The starting design was a 75-residue minibinder that laid its first helix across strands and loops of the target, a nuclear transport factor 2 family protein.

Target sequence: MKTWTEQPAEADVEDTVRRYFEHLRARRIPEAEQLVDHTYTSVRHVLESLWSGSVEADGIVDGEESPFTAGEWERDFSWLDELALADFSWGHTGSHVYVTITYHERVIEVALSFWIKPTDAGWHLSGPATLW

Starting binder: RPVAVPEVYSGDITAEEIADPVIFAVNHIRKVYGPDATEELLRSRLAFLLPAFGKEENKEVARKVFDEYIEKLNQ

Computed backbone of the complex, before any changes:
């Protein structure tokens, strides 16, 4: 698990989130799980939400299929290359970062929320929650 | 098609910590939908966020924050 000895700077957190997505795009799931604590969610749930908010919402794929079957989204992760991290917004408490995502240059309804949490082992990034 | 948010804000969470994601979500949905972001749409989306807060007392705080913020935006 990636940790910091002190509360990380916003730029370091934003870099970590970008690396998280790089790992997801490359289907390097264990590497992605080293950057973010998924105690309350899963990489599968994150991918399901992103697919639902992007490809499925765009009407390219029949939304009747389960996102966790051997369907389109799970067969090939290249659709993640069409998503972009458009903006990072920080909550007023400084403990949350919200990530706005575009699909084909349109902001999608799914946004991701990450928490910065102190633990016995140091500070780490938790989440993401899907906001909406 | 929205997907329900898992319980990620459970436990001892403050009202201020509940307010941050609610306000962000409202602003975000308004940005995505523009003029189509009616109060009805925003409320339907709040329902998918509420499970994130776990306890009913936290969900009640989230609903109150939402109602107050929507009222403020209508002014």
């Amino acid at each position: 698990m990636k940790t910091w000895t002190e509360q990380p700077a916003e730029a370091d957190v934003e870099d970590t989130v970008r690396r998280y997505f790089e790992h997801l795009r490359a289907r390097r799931i264990p590497e992605a799980e080293q950057l973010v604590d998924h105690t309350y969610t899963s990489v599968r749930h994150v991918l399901e939400s992103l697919w639902s908010g992007s490809v499925e919402a765009d009407g390219i794929v029949d939304g009747e299929e389960s996102p966790f079957t051997a369907g389109e989204w799970e067969r090939d992760f290249s659709w993640l290359d069409e998503l972009a991290l458009a903006d990072f917004s920080w909550g007023h408490t400084g403990s949350h970062v919200y990530v706005t995502i575009t699909y084909h240059e349109r902001v999608i309804e799914v946004a991701l929320s990450f928490w910065i949490k102190p633990t016995d082992a140091g500070w780490h990034l938790s989440g993401p929650a899907t906001l909406w | 098609r929205p997907v329900a948010v898992p319980e990620v804000y459970s436990g001892d969470i403050t009202a201020e910590e509940i307010a941050d994601p609610v306000i962000f979500a409202v602003n975000h949905i308004r940005k995505v939908y523009g003029p189509d972001a009616t109060e009805e749409l925003l409320r339907s989306r709040l329902a998918f966020l509420l499970p994130a807060f776990g306890k009913e007392e936290n969900k009640e705080v989230a609903r109150k924050v939402f109602d107050e913020y929507i009222e403020k935006l209508n002014q």

Along that helix, Glu16 and Asp20 met target His92, Pro21 and Phe24 rested on target Tyr98, and His28, Ile29, Val32 and Tyr33 gathered around target Glu109. Binder Pro2 and Arg45 touched target Trp132. All structures and binding outcomes here were computed, and none was measured.

## Glu16→Tyr

Binder Glu16 lay against target His92 and hydrogen-bonded to it. The tyrosine variant was predicted to associate more readily than the starting design and became the current lead. Tyr16 kept the packing without the hydrogen bond, so the contacts alone did not explain the gain.

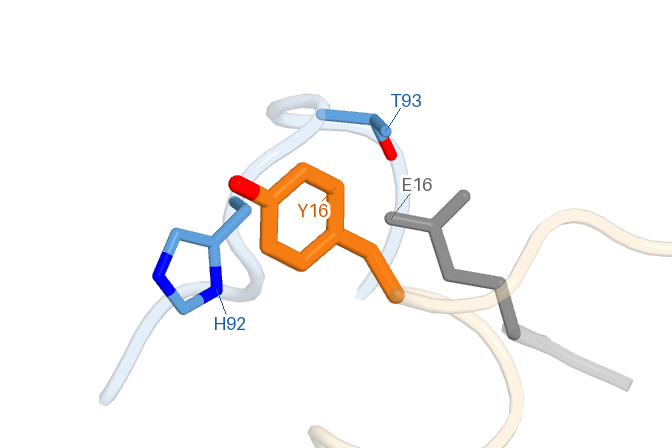
Glu16→Tyr beside target His92 and Thr93, with the old side chain gray, the new one orange and target residues blue. In every panel, a dashed line is a polar contact in that particular model; only those that persist from model to model count as bonds in the text.

## Phe24→Val

Binder Phe24 sat against target Ser89, Tyr98, Ala111 and Leu131. With valine, predicted binding deteriorated sharply. Val24 reached only Tyr98, and although contacts also shifted elsewhere, the likely cause was a side chain too small for this largely hydrophobic patch.

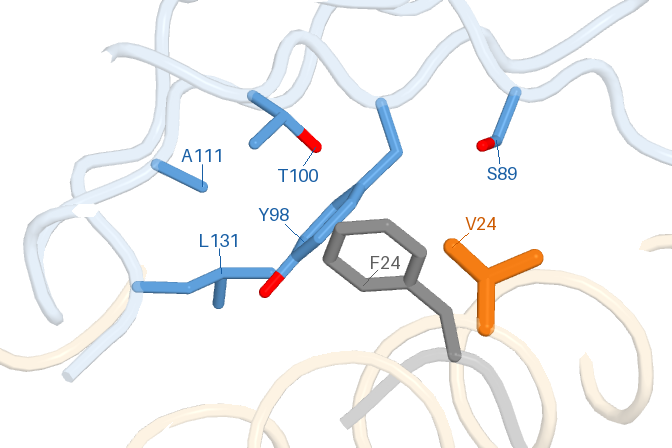
Phe24→Val with target Ser89, Tyr98, Ala111 and Leu131.

## Tyr16→Leu

Binder Tyr16 rested on target His92. The leucine variant looked like a worse binder than the current lead in the prediction. Leu16 still touched His92, though its branched shape may have fitted that loop less well.

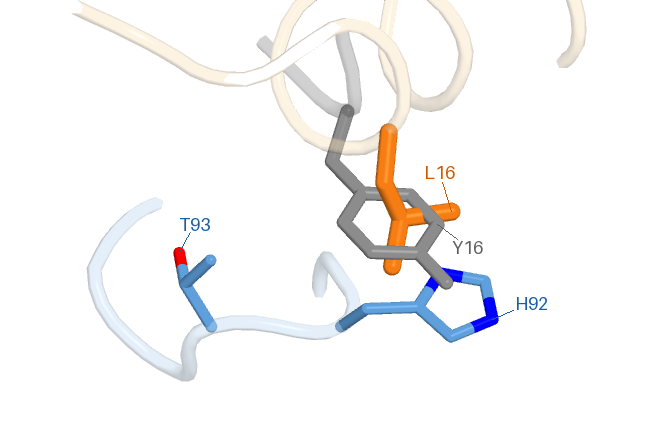
Tyr16→Leu beside target His92 and Thr93.

## Tyr33→Gly

Tyr33, late in the binder's first helix, packed against target Glu109 and hydrogen-bonded to it. Glycine hurt predicted binding. It made no lasting target contact, and binder Ile29 also lost Glu109. Removing the ring and hydroxyl probably loosened this edge of the interface, and glycine also tends to destabilize helices.

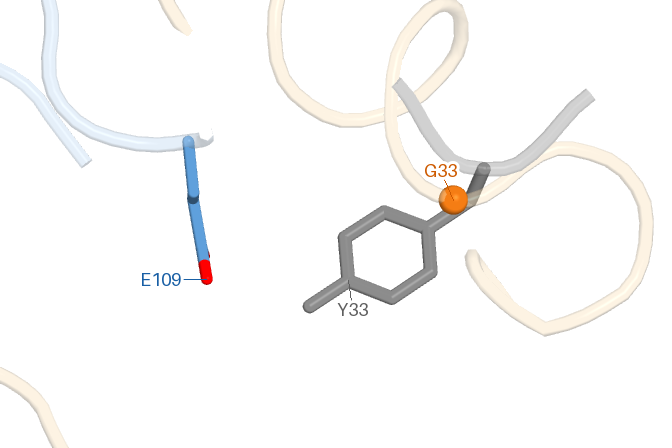
Tyr33→Gly with target Glu109.

## Pro21→Ile

Binder Pro21, in the first helix, touched target Tyr98. The isoleucine variant was predicted to associate more readily and became the current lead. Ile21 reached target Leu131 as well as Tyr98, while binder Pro6 and Val8 gained contacts with target Thr41 and some contacts with target His92 and His96 dropped away. A larger hydrophobic side chain, with a backbone better suited to a helix, plausibly improved the fit.

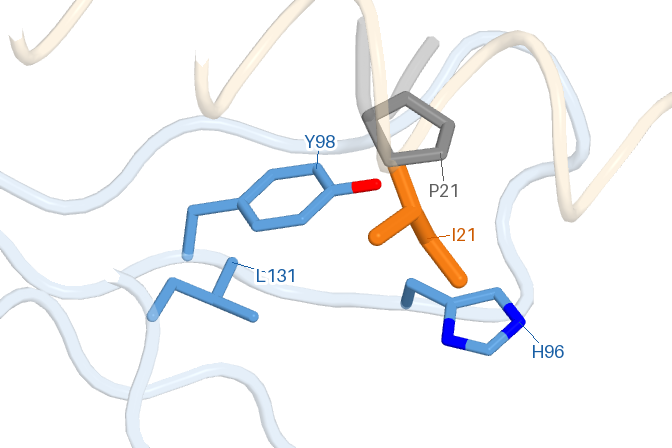
Pro21→Ile with target His96, Tyr98 and Leu131.

## Glu17→Asp

Glu17, in the binder's first helix, touched target Thr93 and hydrogen-bonded to target Ser95 and His96. On shortening it to aspartate, modelled binding deteriorated. Asp17 still touched His96 but hydrogen-bonded to Thr93 instead. With the charge unchanged, glutamate's reach seemed to be what mattered.

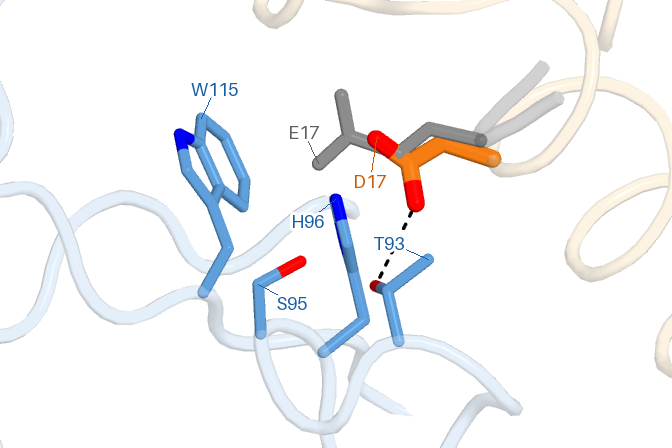
Glu17→Asp with target Thr93, Ser95, His96 and Trp115.

## Phe24→Trp

In the current lead, Phe24 covered target Tyr98, Ala111 and Leu131. The tryptophan variant looked like a better binder in the model and was carried forward. Trp24 kept those contacts and added a hydrogen bond to target Ser89, while binder Asp20 gained one to target His92. The indole probably suited this site by offering both a broad nonpolar face and an NH donor.

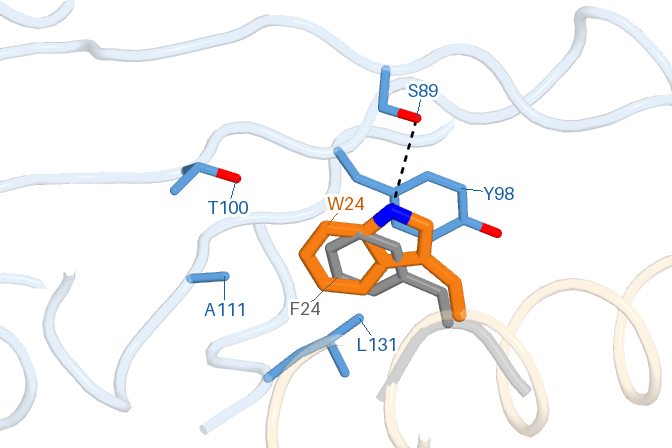
Phe24→Trp with target Ser89, Tyr98, Ala111 and Leu131.

## Tyr16→Asp

Binder Tyr16 now lay against target His92 and Thr93. Aspartate made no clear difference to predicted binding and was not kept. Asp16 only grazed those residues and binder Trp24 lost its bond to target Ser89, but binder Asp20 gained packing on His92, perhaps compensating.

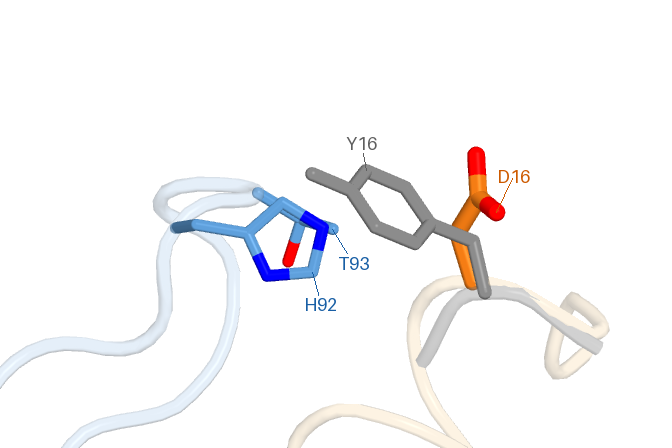
Tyr16→Asp beside target His92 and Thr93.

## Ala4→Glu

Ala4, in the binder's N-terminal loop, only brushed target His45. The glutamate variant was expected to associate about as readily as the current lead, which stayed. Glu4 was equally peripheral, which probably explained the tolerance, although binder Glu17 lost its bond to target Ser95.

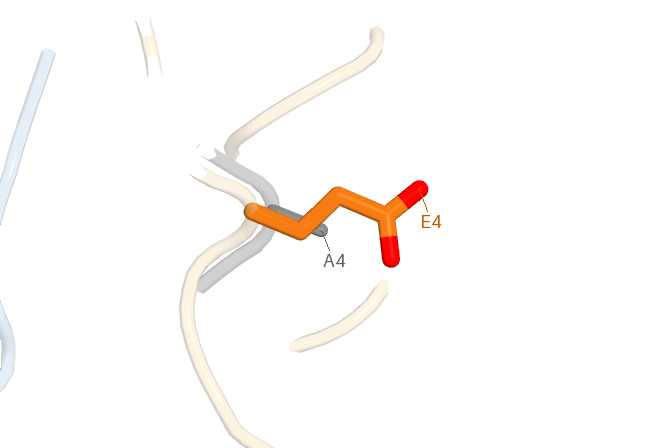
Ala4→Glu, with no target residue close enough to draw.

## Pro6→Val

Pro6, in the same binder loop, rested on target Thr41 and His45. Computed binding deteriorated with valine. Val6 merely skimmed target Tyr40, and its neighbors changed partners, with binder Val5 leaving target Ala129 for His45. Proline's rigid ring may have held the loop in a favorable position.

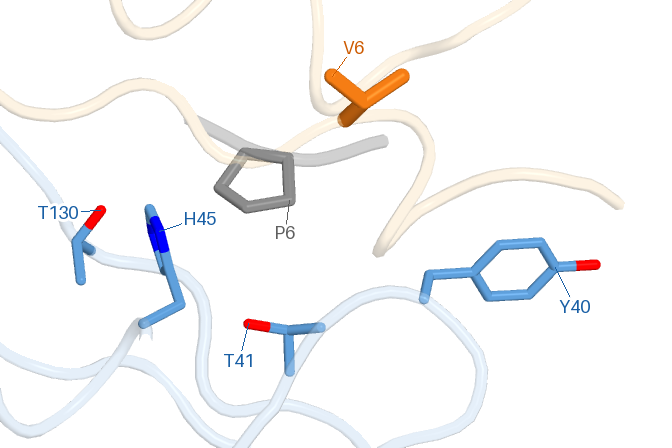
Pro6→Val with target Tyr40, Thr41, His45 and Thr130.

## Pro35→Glu

Pro35, in the loop after the binder's first helix, had no persistent target contact. The glutamate variant looked like neither a better nor a worse binder in the prediction and was set aside. Glu35 also stayed clear of the target, presumably leaving the interface undisturbed.

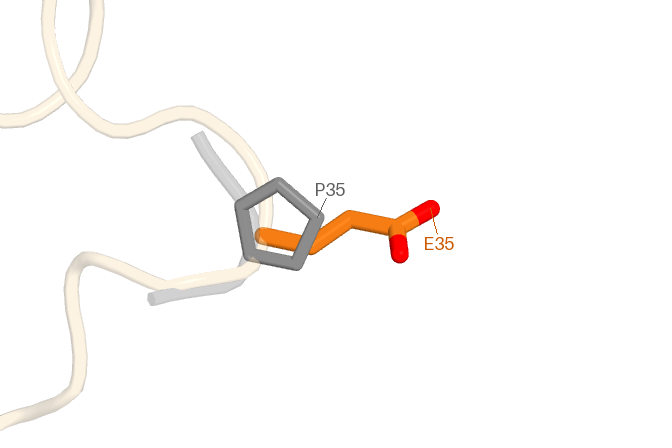
Pro35→Glu, with no target residue near enough to show.

## Asp12→Met

Binder Asp12, in the loop before the first helix, made only glancing contact with target Trp115. Methionine hurt modelled binding. Met12 touched Trp115 just as lightly, so the contacts offered no explanation.

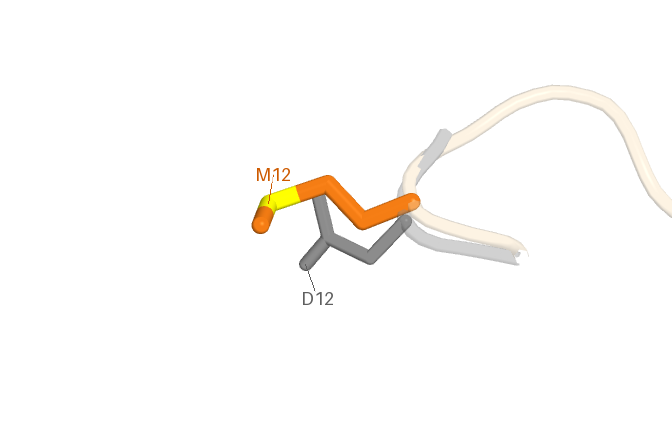
Arrangement of the Asp12→Met side chains, with no target residue close enough to draw.

## Arg1→Pro

Binder Arg1 hydrogen-bonded through its backbone to target Ser52. The proline variant was predicted to associate about as readily as the current lead and was not adopted. Pro1 kept that bond and added packing on target Glu56 and Ile60, which apparently counted for little at the chain's tip.

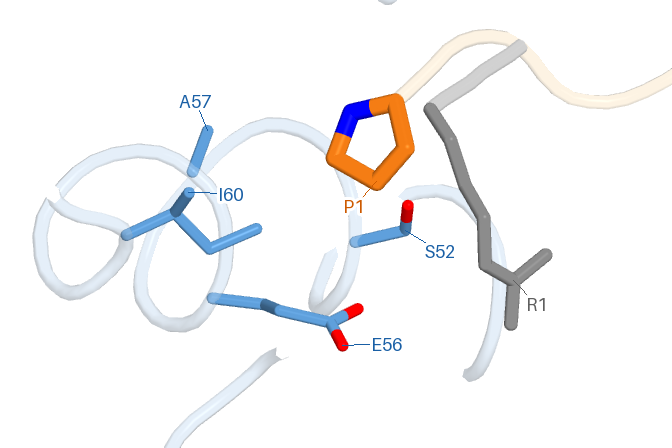
Arg1→Pro with target Ser52, Glu56, Ala57 and Ile60.

## His28→Asn

Binder His28 hydrogen-bonded to the backbone of target Ile108 and Glu109 and touched target Ala111. With asparagine, predicted binding held steady, and the current lead was unchanged. Asn28 retained only the Glu109 backbone bond, suggesting that a smaller polar group could suffice at this helix position.

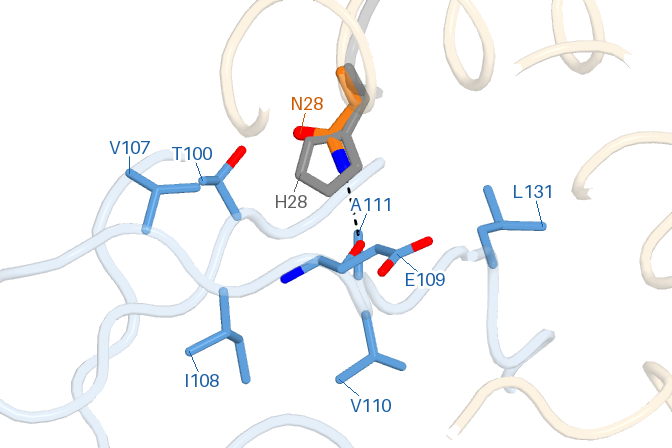
His28→Asn with target Ile108, Glu109 and Ala111.

## Asp20→Thr

Binder Asp20 lay against target Gly91 and hydrogen-bonded to target Tyr98 and to both the backbone and side chain of target His92. The threonine variant looked like a far worse binder in the model. Thr20 scarcely reached Tyr98, and the binder's N-terminal loop lost contacts too. A short, neutral side chain probably could not sustain the carboxylate's hydrogen-bond network.

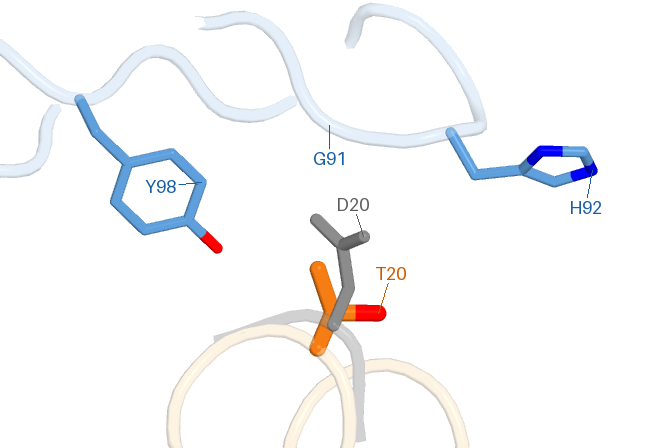
Asp20→Thr with target Gly91, His92 and Tyr98.

## Asp20→Glu

Binder Asp20, still engaging target Gly91, His92 and Tyr98, was next lengthened to glutamate. This replacement left predicted binding essentially unchanged and was not kept. Glu20 preserved the Gly91 contact and the bonds to Tyr98 and the His92 backbone, supporting the idea that the carboxylate mattered more than its exact reach.

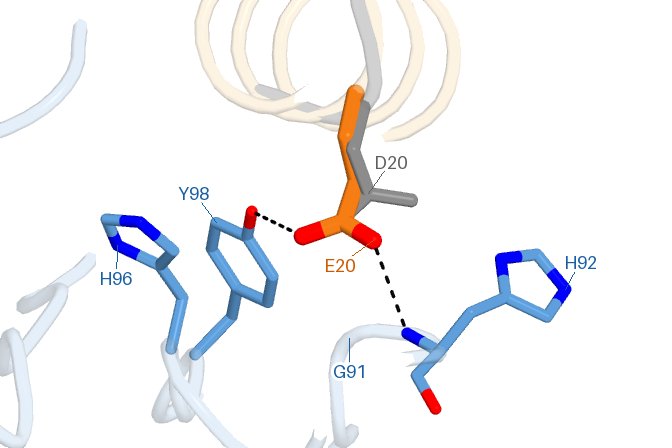
Asp20→Glu with target Gly91, His92, His96 and Tyr98.

## Tyr16→Met

Binder Tyr16 contacted target His92 and Thr93. The methionine variant was computed to associate about as readily as the current lead, so tyrosine stayed. Met16 leaned on Thr93 alone, suggesting that an aromatic ring was not essential in this background.

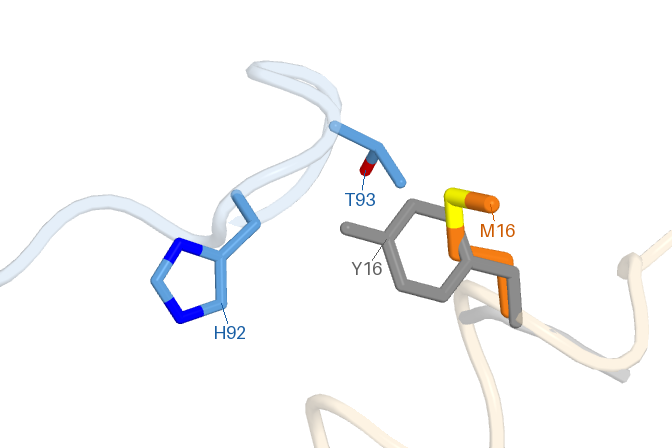
Tyr16→Met beside target His92 and Thr93.

## Arg45→Met

Arg45, in the binder's second helix, packed against target Trp132 and formed a salt bridge with target Glu109. Predicted binding deteriorated with methionine. Met45 kept Trp132 but lost Glu109, which paired with binder Arg1 instead. That rearrangement apparently did not make up for a well-placed positive charge.

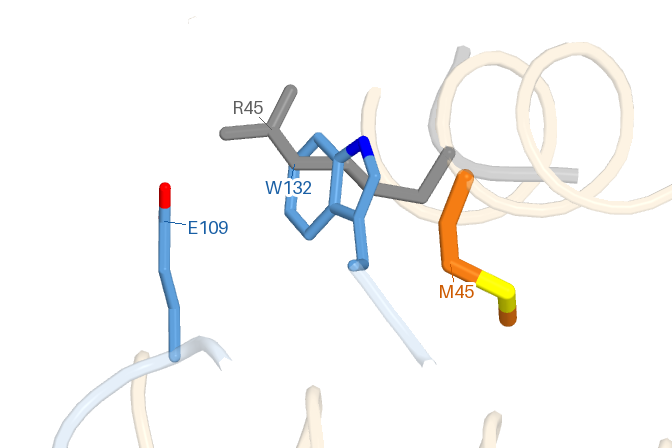
Arg45→Met with target Glu109 and Trp132.

## The final design

The best design carried Glu16→Tyr/Pro21→Ile/Phe24→Trp. It was predicted to bind far better than the starting design, and its interface was modelled with confidence.

Final binder: RPVAVPEVYSGDITAYEIADIVIWAVNHIRKVYGPDATEELLRSRLAFLLPAFGKEENKEVARKVFDEYIEKLNQ

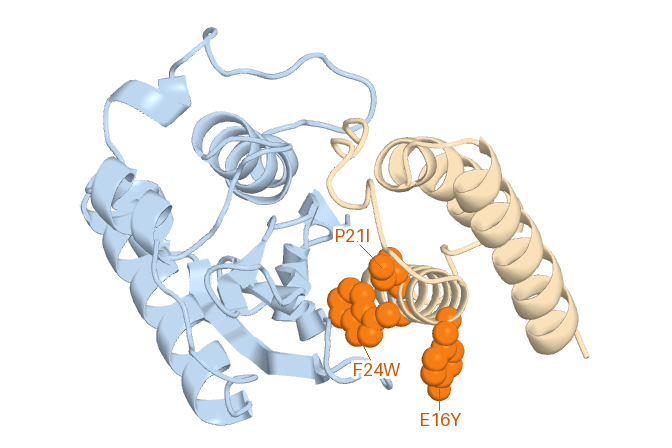
The final complex, with the target pale blue, the binder pale orange and the side chains that differ from the start as orange spheres.

## What the predictions favored

The binder's first helix carried most of the interface. Over the target strands bearing Tyr98, Ala111 and Leu131, the predictions favored hydrophobic bulk: isoleucine over proline at binder position 21, and a large aromatic at 24, where tryptophan could also bond to target Ser89. Nearby they favored a carboxylate of either length at binder position 20 and the full reach of glutamate at 17. Around target Glu109, they preferred binder Tyr33 and the positive charge of Arg45, with either histidine or asparagine at 28.

Binder positions 1, 4 and 35 tolerated the replacements tried, and 16 accepted aspartate or methionine in place of tyrosine, though leucine fared worse. In the binder's N-terminal loop, Pro6 and Asp12 were better left alone. Above all, the predictions argued against shrinking the aromatic at 24 or removing the carboxylate at 20.